The target was the Transposase IS111A/IS1328/IS1533 N-terminal domain-containing protein from a Bacteriovoracaceae bacterium.

Target sequence: MKYFIGLDAHSSTSTFAVLNEIGECVLRKTVDTSEKNLWHVLESINGERILTLEESTISQWLYLILREKVDRLLVCNPTFCCKKTWCKNRFQRCNSSRK

Starting minibinder: PNYISVKRMVRAMQQKGLSDEMIAQFAFHMLIMNPEDEGEDLFEEDDVRDFLRNNLGLSDSMVDRIISLAQ

A model of the two together, with the target as the first chain:
Amino acid sequence: MKYFIGLDAHSSTSTFAVLNEIGECVLRKTVDTSEKNLWHVLESINGERILTLEESTISQWLYLILREKVDRLLVCNPTFCCKKTWCKNRFQRCNSSRK
Amino acid sequence: PNYISVKRMVRAMQQKGLSDEMIAQFAFHMLIMNPEDEGEDLFEEDDVRDFLRNNLGLSDSMVDRIISLAQ
Repeated sequence: MKYFIGLDAHSSTSTFAVLNEIGECVLRKTVDTSEKNLWHVLESINGERILTLEESTISQWLYLILREKVDRLLVCNPTFCCKKTWCKNRFQRCNSSRK
Repeated sequence: PNYISVKRMVRAMQQKGLSDEMIAQFAFHMLIMNPEDEGEDLFEEDDVRDFLRNNLGLSDSMVDRIISLAQ
């Protein structure tokens, strides 16, 4: 069984969202950021683990500790955004553009 | 406004043969980067279209087909 796992990791806390292969969200969980806590969540997922995380100041550490706990690991560019709610504070909807 | 579920999108993308990498990027973007989604993980059609076109680089024809299957 494939699981699509998203990880939004920060230095203090990390949030997982897990979809099964038919697109149902089977887990949303926030844990204190530590190797032990991140491993515990991943090990609870019984199947092929396709993990996506955002490139950040801690992404190299995340890669090192998590690479062997997942079947695939994808690192996304953090400037990736949409036009609506998430993106408006980062780039496209700001009235005061920086030049 | 038309809403589309993450579940139906994943199924539509699979039916159109999109890679697991593309599906994973969609799931991450929609579920993790937009935490305001409550309950059934519904998204506005326009936001989904923008992602498919701008972030996955799909043609307008393919975007239309995927959206149609997800509805």

All structures and outcomes here were computed, with each verdict resting on how a predicted interface scored and none on an assay.

The first candidate, V10K/L31E, came out far behind the starting design in the prediction. Binder V10 in helix 1 had rested against target G23, and binder L31 in helix 2 against target L19. With both mutated, the binder could not be placed with confidence. Burying charges at nonpolar contacts is costly, which may explain the result, but neither mutation was tested alone.

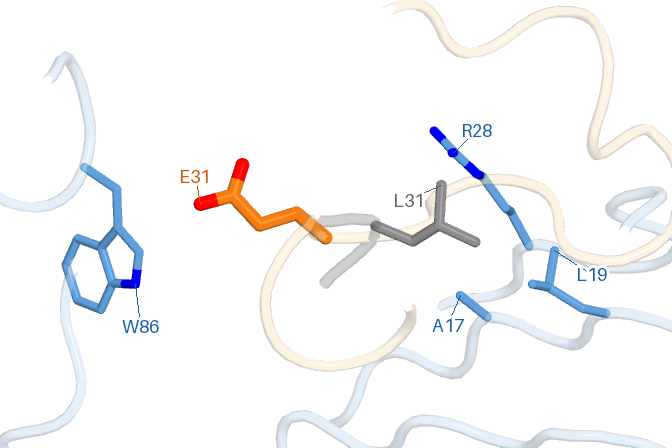
L31E laid onto the earlier pose, with the old side chain gray, the new one orange and target A17, L19, R28 and W86 blue. Each close-up shows one of several predicted models, with close polar atoms joined by dashes; the discussion ignores those that don't recur across predictions.

Q25A, in helix 2, was inferior to the starting design by the score. The glutamine had only grazed target C76, and the alanine made no consistent contact. So small a change in contacts does not readily explain the drop.

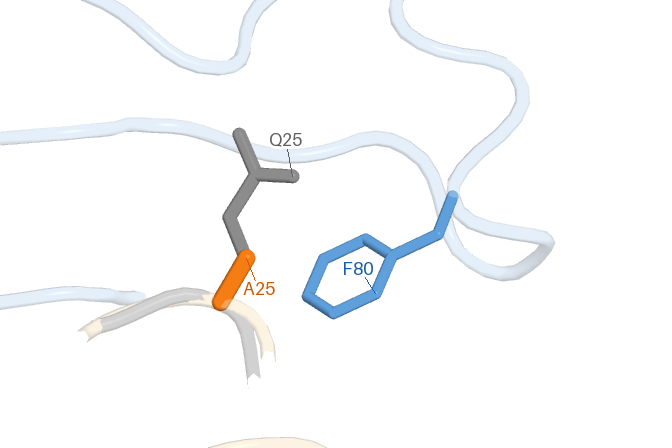
Q25A near target F80, with the old binder laid onto the new pose.

The helix 2 pair D20Q/F28Y was predicted to be tolerated, with no real gain, and was not kept. Binder D20 had lain against target K2, F4 and I50 and formed salt bridges with K2 and R72, whereas glutamine retained only F4. At binder position 28, tyrosine kept the contacts with target G6, T52 and E54, traded L53 for C76 and added a hydrogen bond to E54. That bond and a new salt bridge from binder E21 to target R72 may have offset the losses.

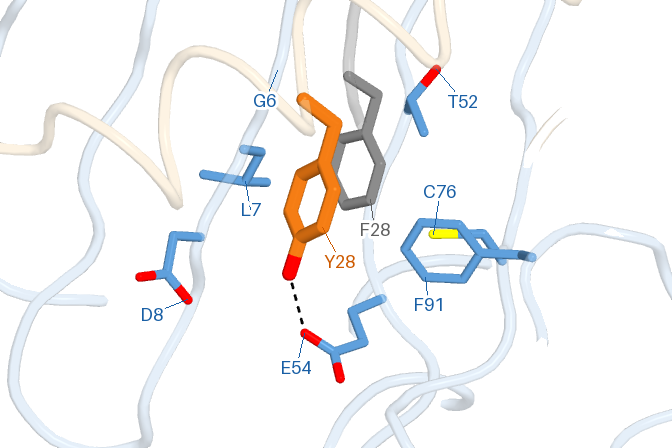
F28Y among target G6, T52, E54 and C76.

D41T/E44D also scored about level with the starting design, which stayed in place. The binder's loop residue D41 had formed a salt bridge with target R28, and its strand residue E44 another with target K84. In the shifted pose, the threonine only brushed R28 and the shorter aspartate found no regular partner. Neither bridge seemed essential, perhaps because water competes well for exposed charges.

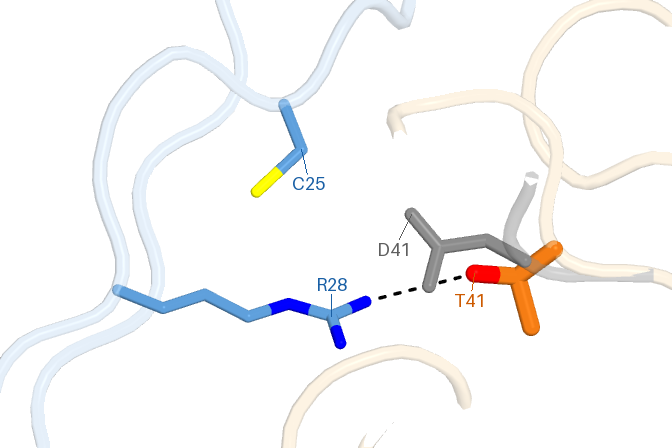
D41T beside target C25 and R28.

L31A, in helix 2, was predicted to boost binding greatly and became the best design so far. Leucine had leaned on target L19, while alanine sat lightly against target G6, D8, T15, F16 and A17. The binder moved, bringing its A24 against target F4 and I50 and its E21 into a salt bridge with target R72. The likely lesson is that leucine had propped the helix away from the target's strands, and a methyl group let it settle.

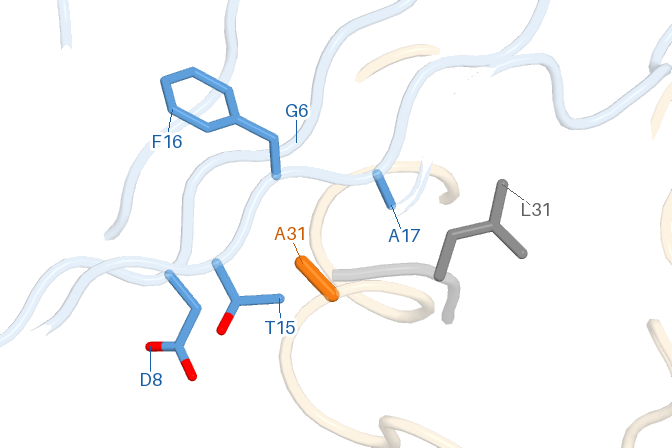
L31A with target G6, D8, T15, F16 and A17, the old binder laid onto the new pose.

Adding Q14A/I23V/P35E to the L31A design was predicted to diminish binding. Binder Q14 in helix 1 had hydrogen-bonded to the backbone of target E21, which an alanine side chain cannot do. Valine at binder position 23 still met target F4, while the loop mutation P35E removed a faint contact with target R28. The pose also moved, separating binder V6 from target L19 and binder A24 from target I50. The lost hydrogen bond is a plausible cause, though any of the three mutations could have contributed.

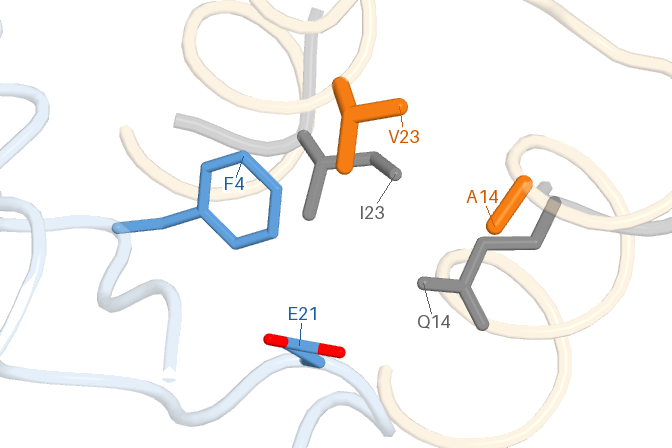
I23V and Q14A with target F4 and E21.

V10A/A31K/D41G fell far behind the best design so far in the prediction. Binder V10 had touched target G23, binder A31 had lain close to the target's strands, and binder D41 had paired with target R28. No reliable pose emerged afterwards. A long, charged lysine would probably fit poorly where alanine had helped so much, but its effect was not isolated.

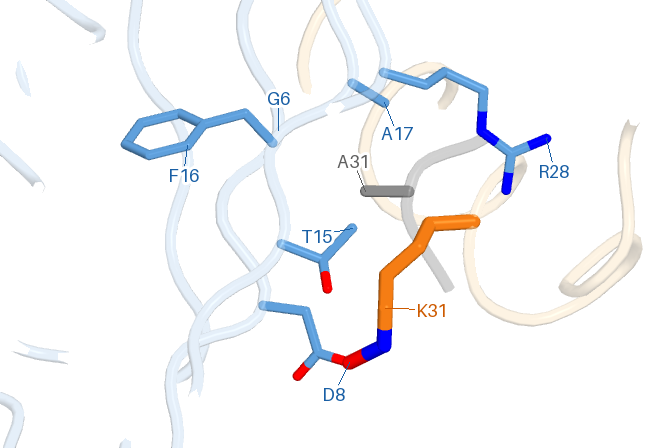
A31K with target G6, D8, T15, F16, A17 and R28.

A31V on its own was inferior by the score. Valine gave up alanine's light contacts and reached target L19, as leucine had. The binder shifted, and its V6, K7 and A24 lost their packing against target L19, G23 and I50, respectively. Even a modest branched side chain appeared too large for the seating that alanine allowed.

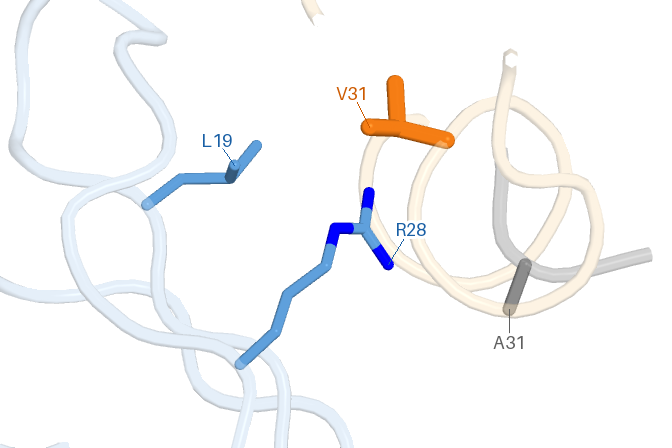
A31V near target L19 and R28, with the old binder laid onto the new pose.

In helix 3, F51W was predicted to be damaging. Phenylalanine had made no lasting contact, whereas tryptophan reached target W86. However, the altered pose cost binder V6, D20 and A24 their respective contacts with target L19, F4 and I50, and put binder D20 near the like charge of target E48. The new aromatic contact apparently did not repay the disturbance elsewhere.

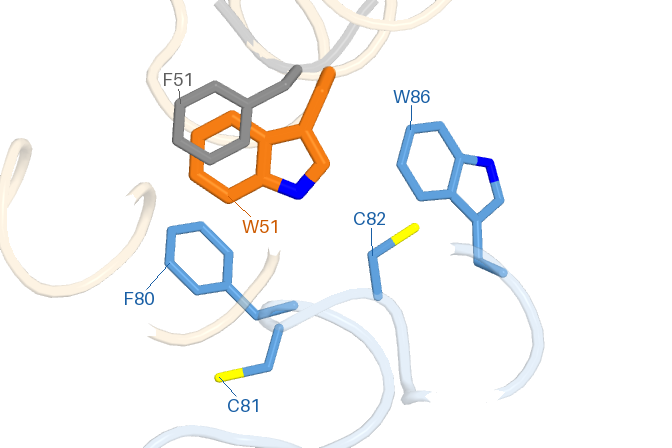
F51W with target F80, C81, C82 and W86, the old binder laid onto the new pose.

D20F came out far behind the L31A design in the prediction. The aspartate, early in helix 2, had contacted target K2, F4 and I50 and formed a salt bridge with K2. With phenylalanine there was no trustworthy pose. Since glutamine had been tolerated here alongside F28Y, the bulk of the rigid ring may have mattered more than the missing charge.

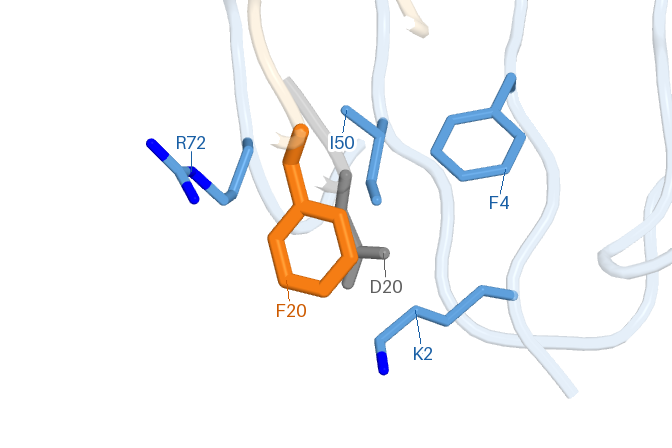
D20F with target K2, F4, I50 and R72.

F26L/F28H, both in helix 2, was superior by the score and was carried forward with L31A. Binder F26 had only skimmed target L19, and leucine made no persistent contact. Binder F28 had spread across target L7, D8, T52, L53, E54 and C76, while histidine kept to T52, L53 and E54. A smaller, polar ring may suit the neighbourhood of a threonine and a glutamate, although the gain belongs to the two mutations together.

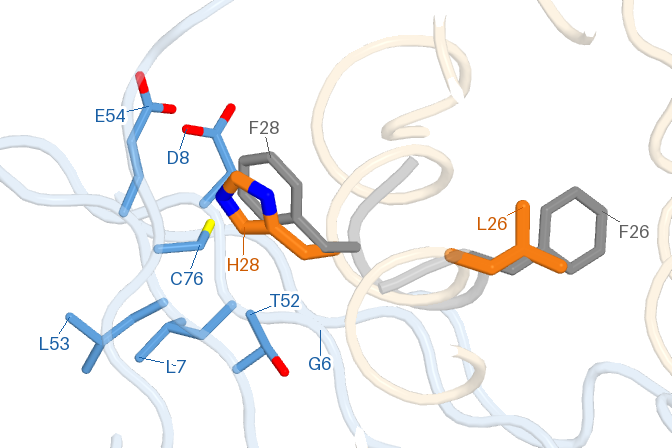
F28H and F26L with target residues including D8, T52, L53 and E54.

On this new background, E21I/I23T made little difference to the score and was not adopted. Binder E21 had formed a salt bridge with target R72 and touched L74. In a shifted pose, isoleucine lay against both, possibly replacing charge attraction with nonpolar contact. Threonine at binder position 23, branched like the isoleucine it replaced, still met target F4.

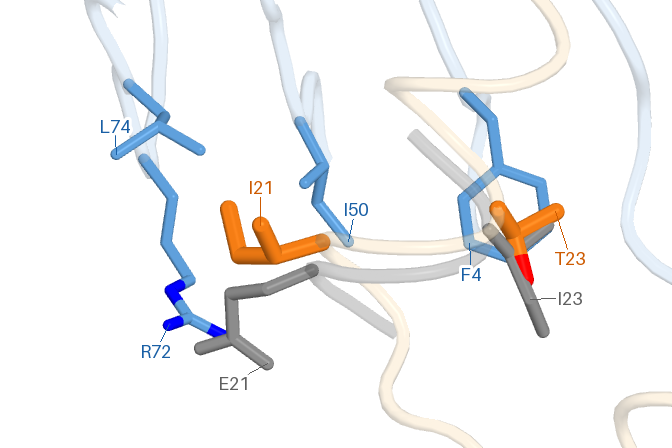
E21I and I23T with target F4, I50, R72 and L74.

A27L/N54Q was predicted to diminish binding sharply. Binder A27, in the middle of helix 2, had nestled against target F4, I5 and L19. Leucine kept F4 and L19 but lost I5, and in the new pose binder V6 left target L19 while binder K7 and V10 left target G23. In helix 3, N54Q removed only a glancing contact with target S97. The larger side chain at position 27 probably wedged the binder out of place.

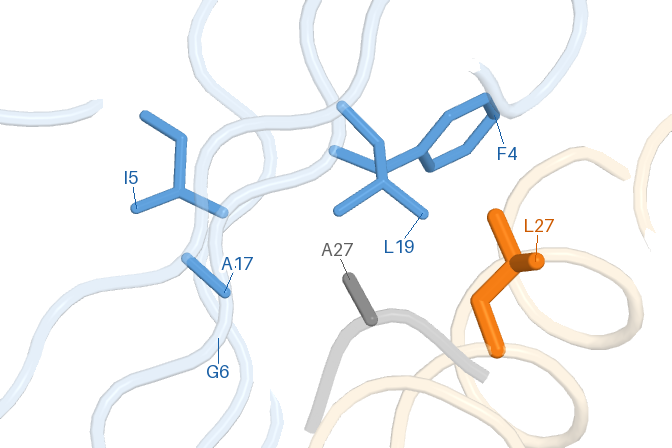
A27L among target F4, I5, G6, A17 and L19.

The prediction was essentially unchanged by D20I/E38K, so it was not retained. The pose moved, and isoleucine at binder position 20 touched target K2 but lost the salt bridge and the contacts with F4 and I50. Binder loop position 38 did not engage the target with either charge. This again suggested that position 20 could do without an acid.

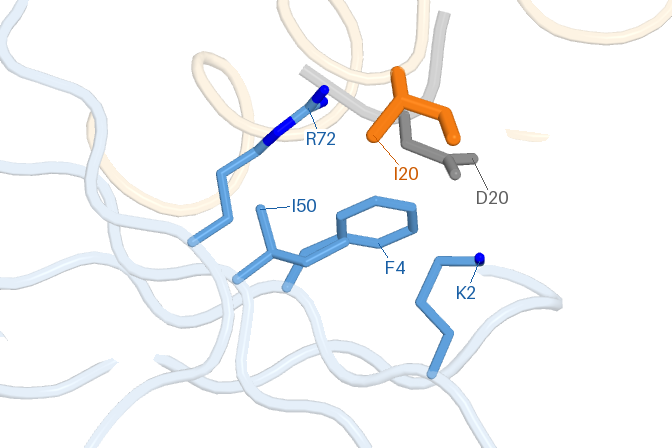
D20I with target K2, F4, I50 and R72.

M33L, late in helix 2, was predicted to be tolerated but brought no advantage and was left out. Neither side chain held a stable contact with the target, which fits the neutral result. A shift in pose brought binder L26 against target L19 without evident benefit.

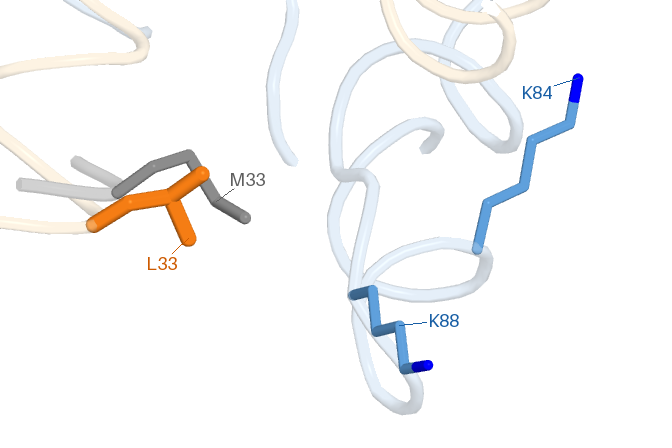
M33L with target K84 and K88.

By the score, A27L/E36G was far inferior to the best design so far. Leucine again lost target I5, and binder V6, K7 and V10 were displaced from the same partners as before. The backbone of binder loop residue E36 had hydrogen-bonded to target R28, which glycine only brushed. A27L was never tested alone, but two large drops with different companions point to a lack of room at position 27.

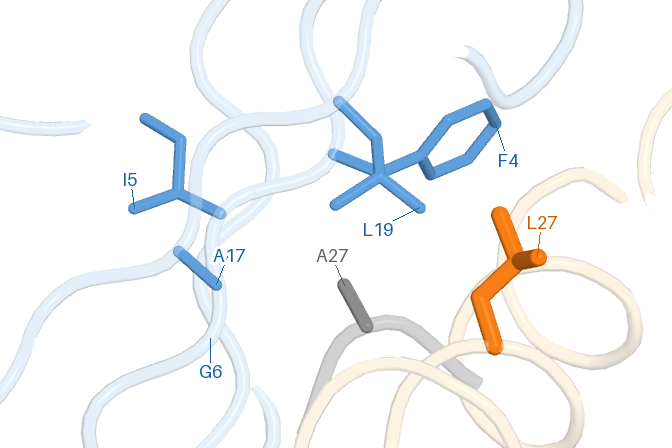
A27L with target F4, I5, G6, A17 and L19.

A24S/H29Y/D37E came out ahead in the prediction and became the best design so far. In helix 2, binder A24 had touched target F4, and serine kept that contact, reached I50 and hydrogen-bonded to T52. Binder position 29 had no regular partner before or after, and the loop mutation D37E loosened a contact with target R28. As the pose adjusted, binder Q25 met target T52 and L74 and binder M33 met target W86, while binder E21 left target L74. The serine's hydrogen bond is an appealing explanation, since it costs little bulk, but no candidate separated the three mutations.

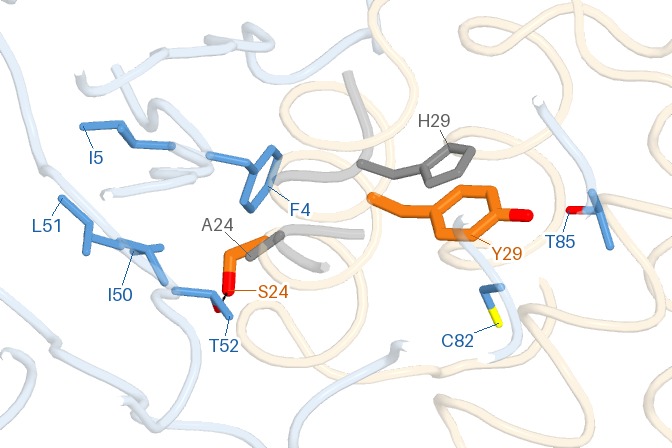
A24S and H29Y with target residues including F4, I50, T52 and C82.

I23Y/Y29D/N55H was predicted to be severely damaging. Binder I23 had rested on target F4, binder N55 in helix 3 had rested on target T79, and binder Y29 had lacked a steady partner. The mutant could not be positioned reliably, leaving no new contacts to inspect. Crowding of target F4 by the tyrosine is one possibility, but the other two mutations may have mattered as much.

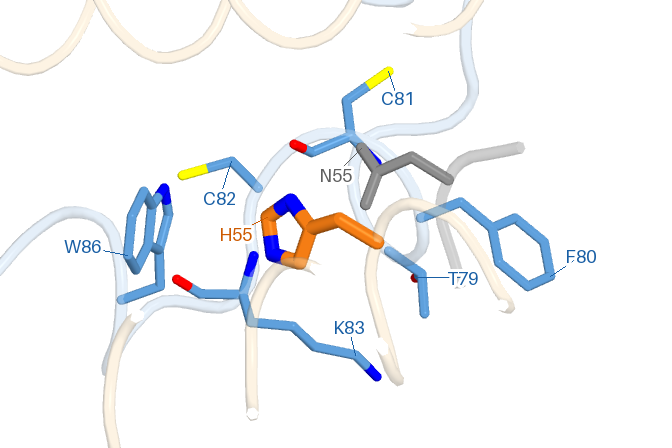
N55H with target residues including T79, F80 and W86.

The best design overall carried A24S/F26L/F28H/H29Y/L31A/D37E. It was far superior to the starting design by the score, and its interface was predicted with confidence.

Final sequence: PNYISVKRMVRAMQQKGLSDEMISQLAHYMAIMNPEEEGEDLFEEDDVRDFLRNNLGLSDSMVDRIISLAQ

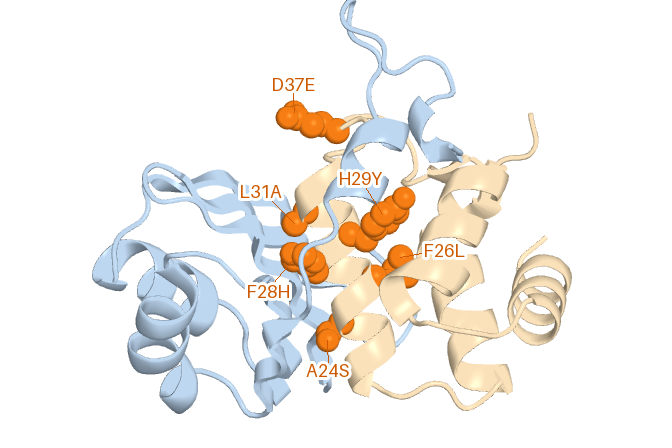
The final complex, with the target pale blue, the binder pale orange and the side chains that differ from the start as orange spheres.

Taken together, the predictions favored a binder whose helix 2 lay close against the target's strands around F4, L19 and T52. That called for small side chains on the binder's contact face: alanine at 31, the clearest single result, and probably alanine at 27. As parts of combined mutations, the predictions also favored serine at binder position 24, hydrogen-bonded to target T52, and histidine at 28, beside target T52 and E54. Branched side chains of modest size at binder position 23 maintained the contact with target F4.

In the favored pose, helix 1 supported this core, with binder V6 on target L19, binder K7 and V10 on the target loop around G23, and binder Q14 bonded to the backbone of target E21. Glutamine was preferred to alanine at binder position 25. The salt bridges from binder positions 20, 21, 41 and 44 were more negotiable, as each was lost in a candidate that scored about level.

The predictions argued against larger or charged side chains at binder position 31, leucine at 27 and phenylalanine at 20. They also disfavored tryptophan at 51, where a new outlying contact came with a less favorable seating of the main interface.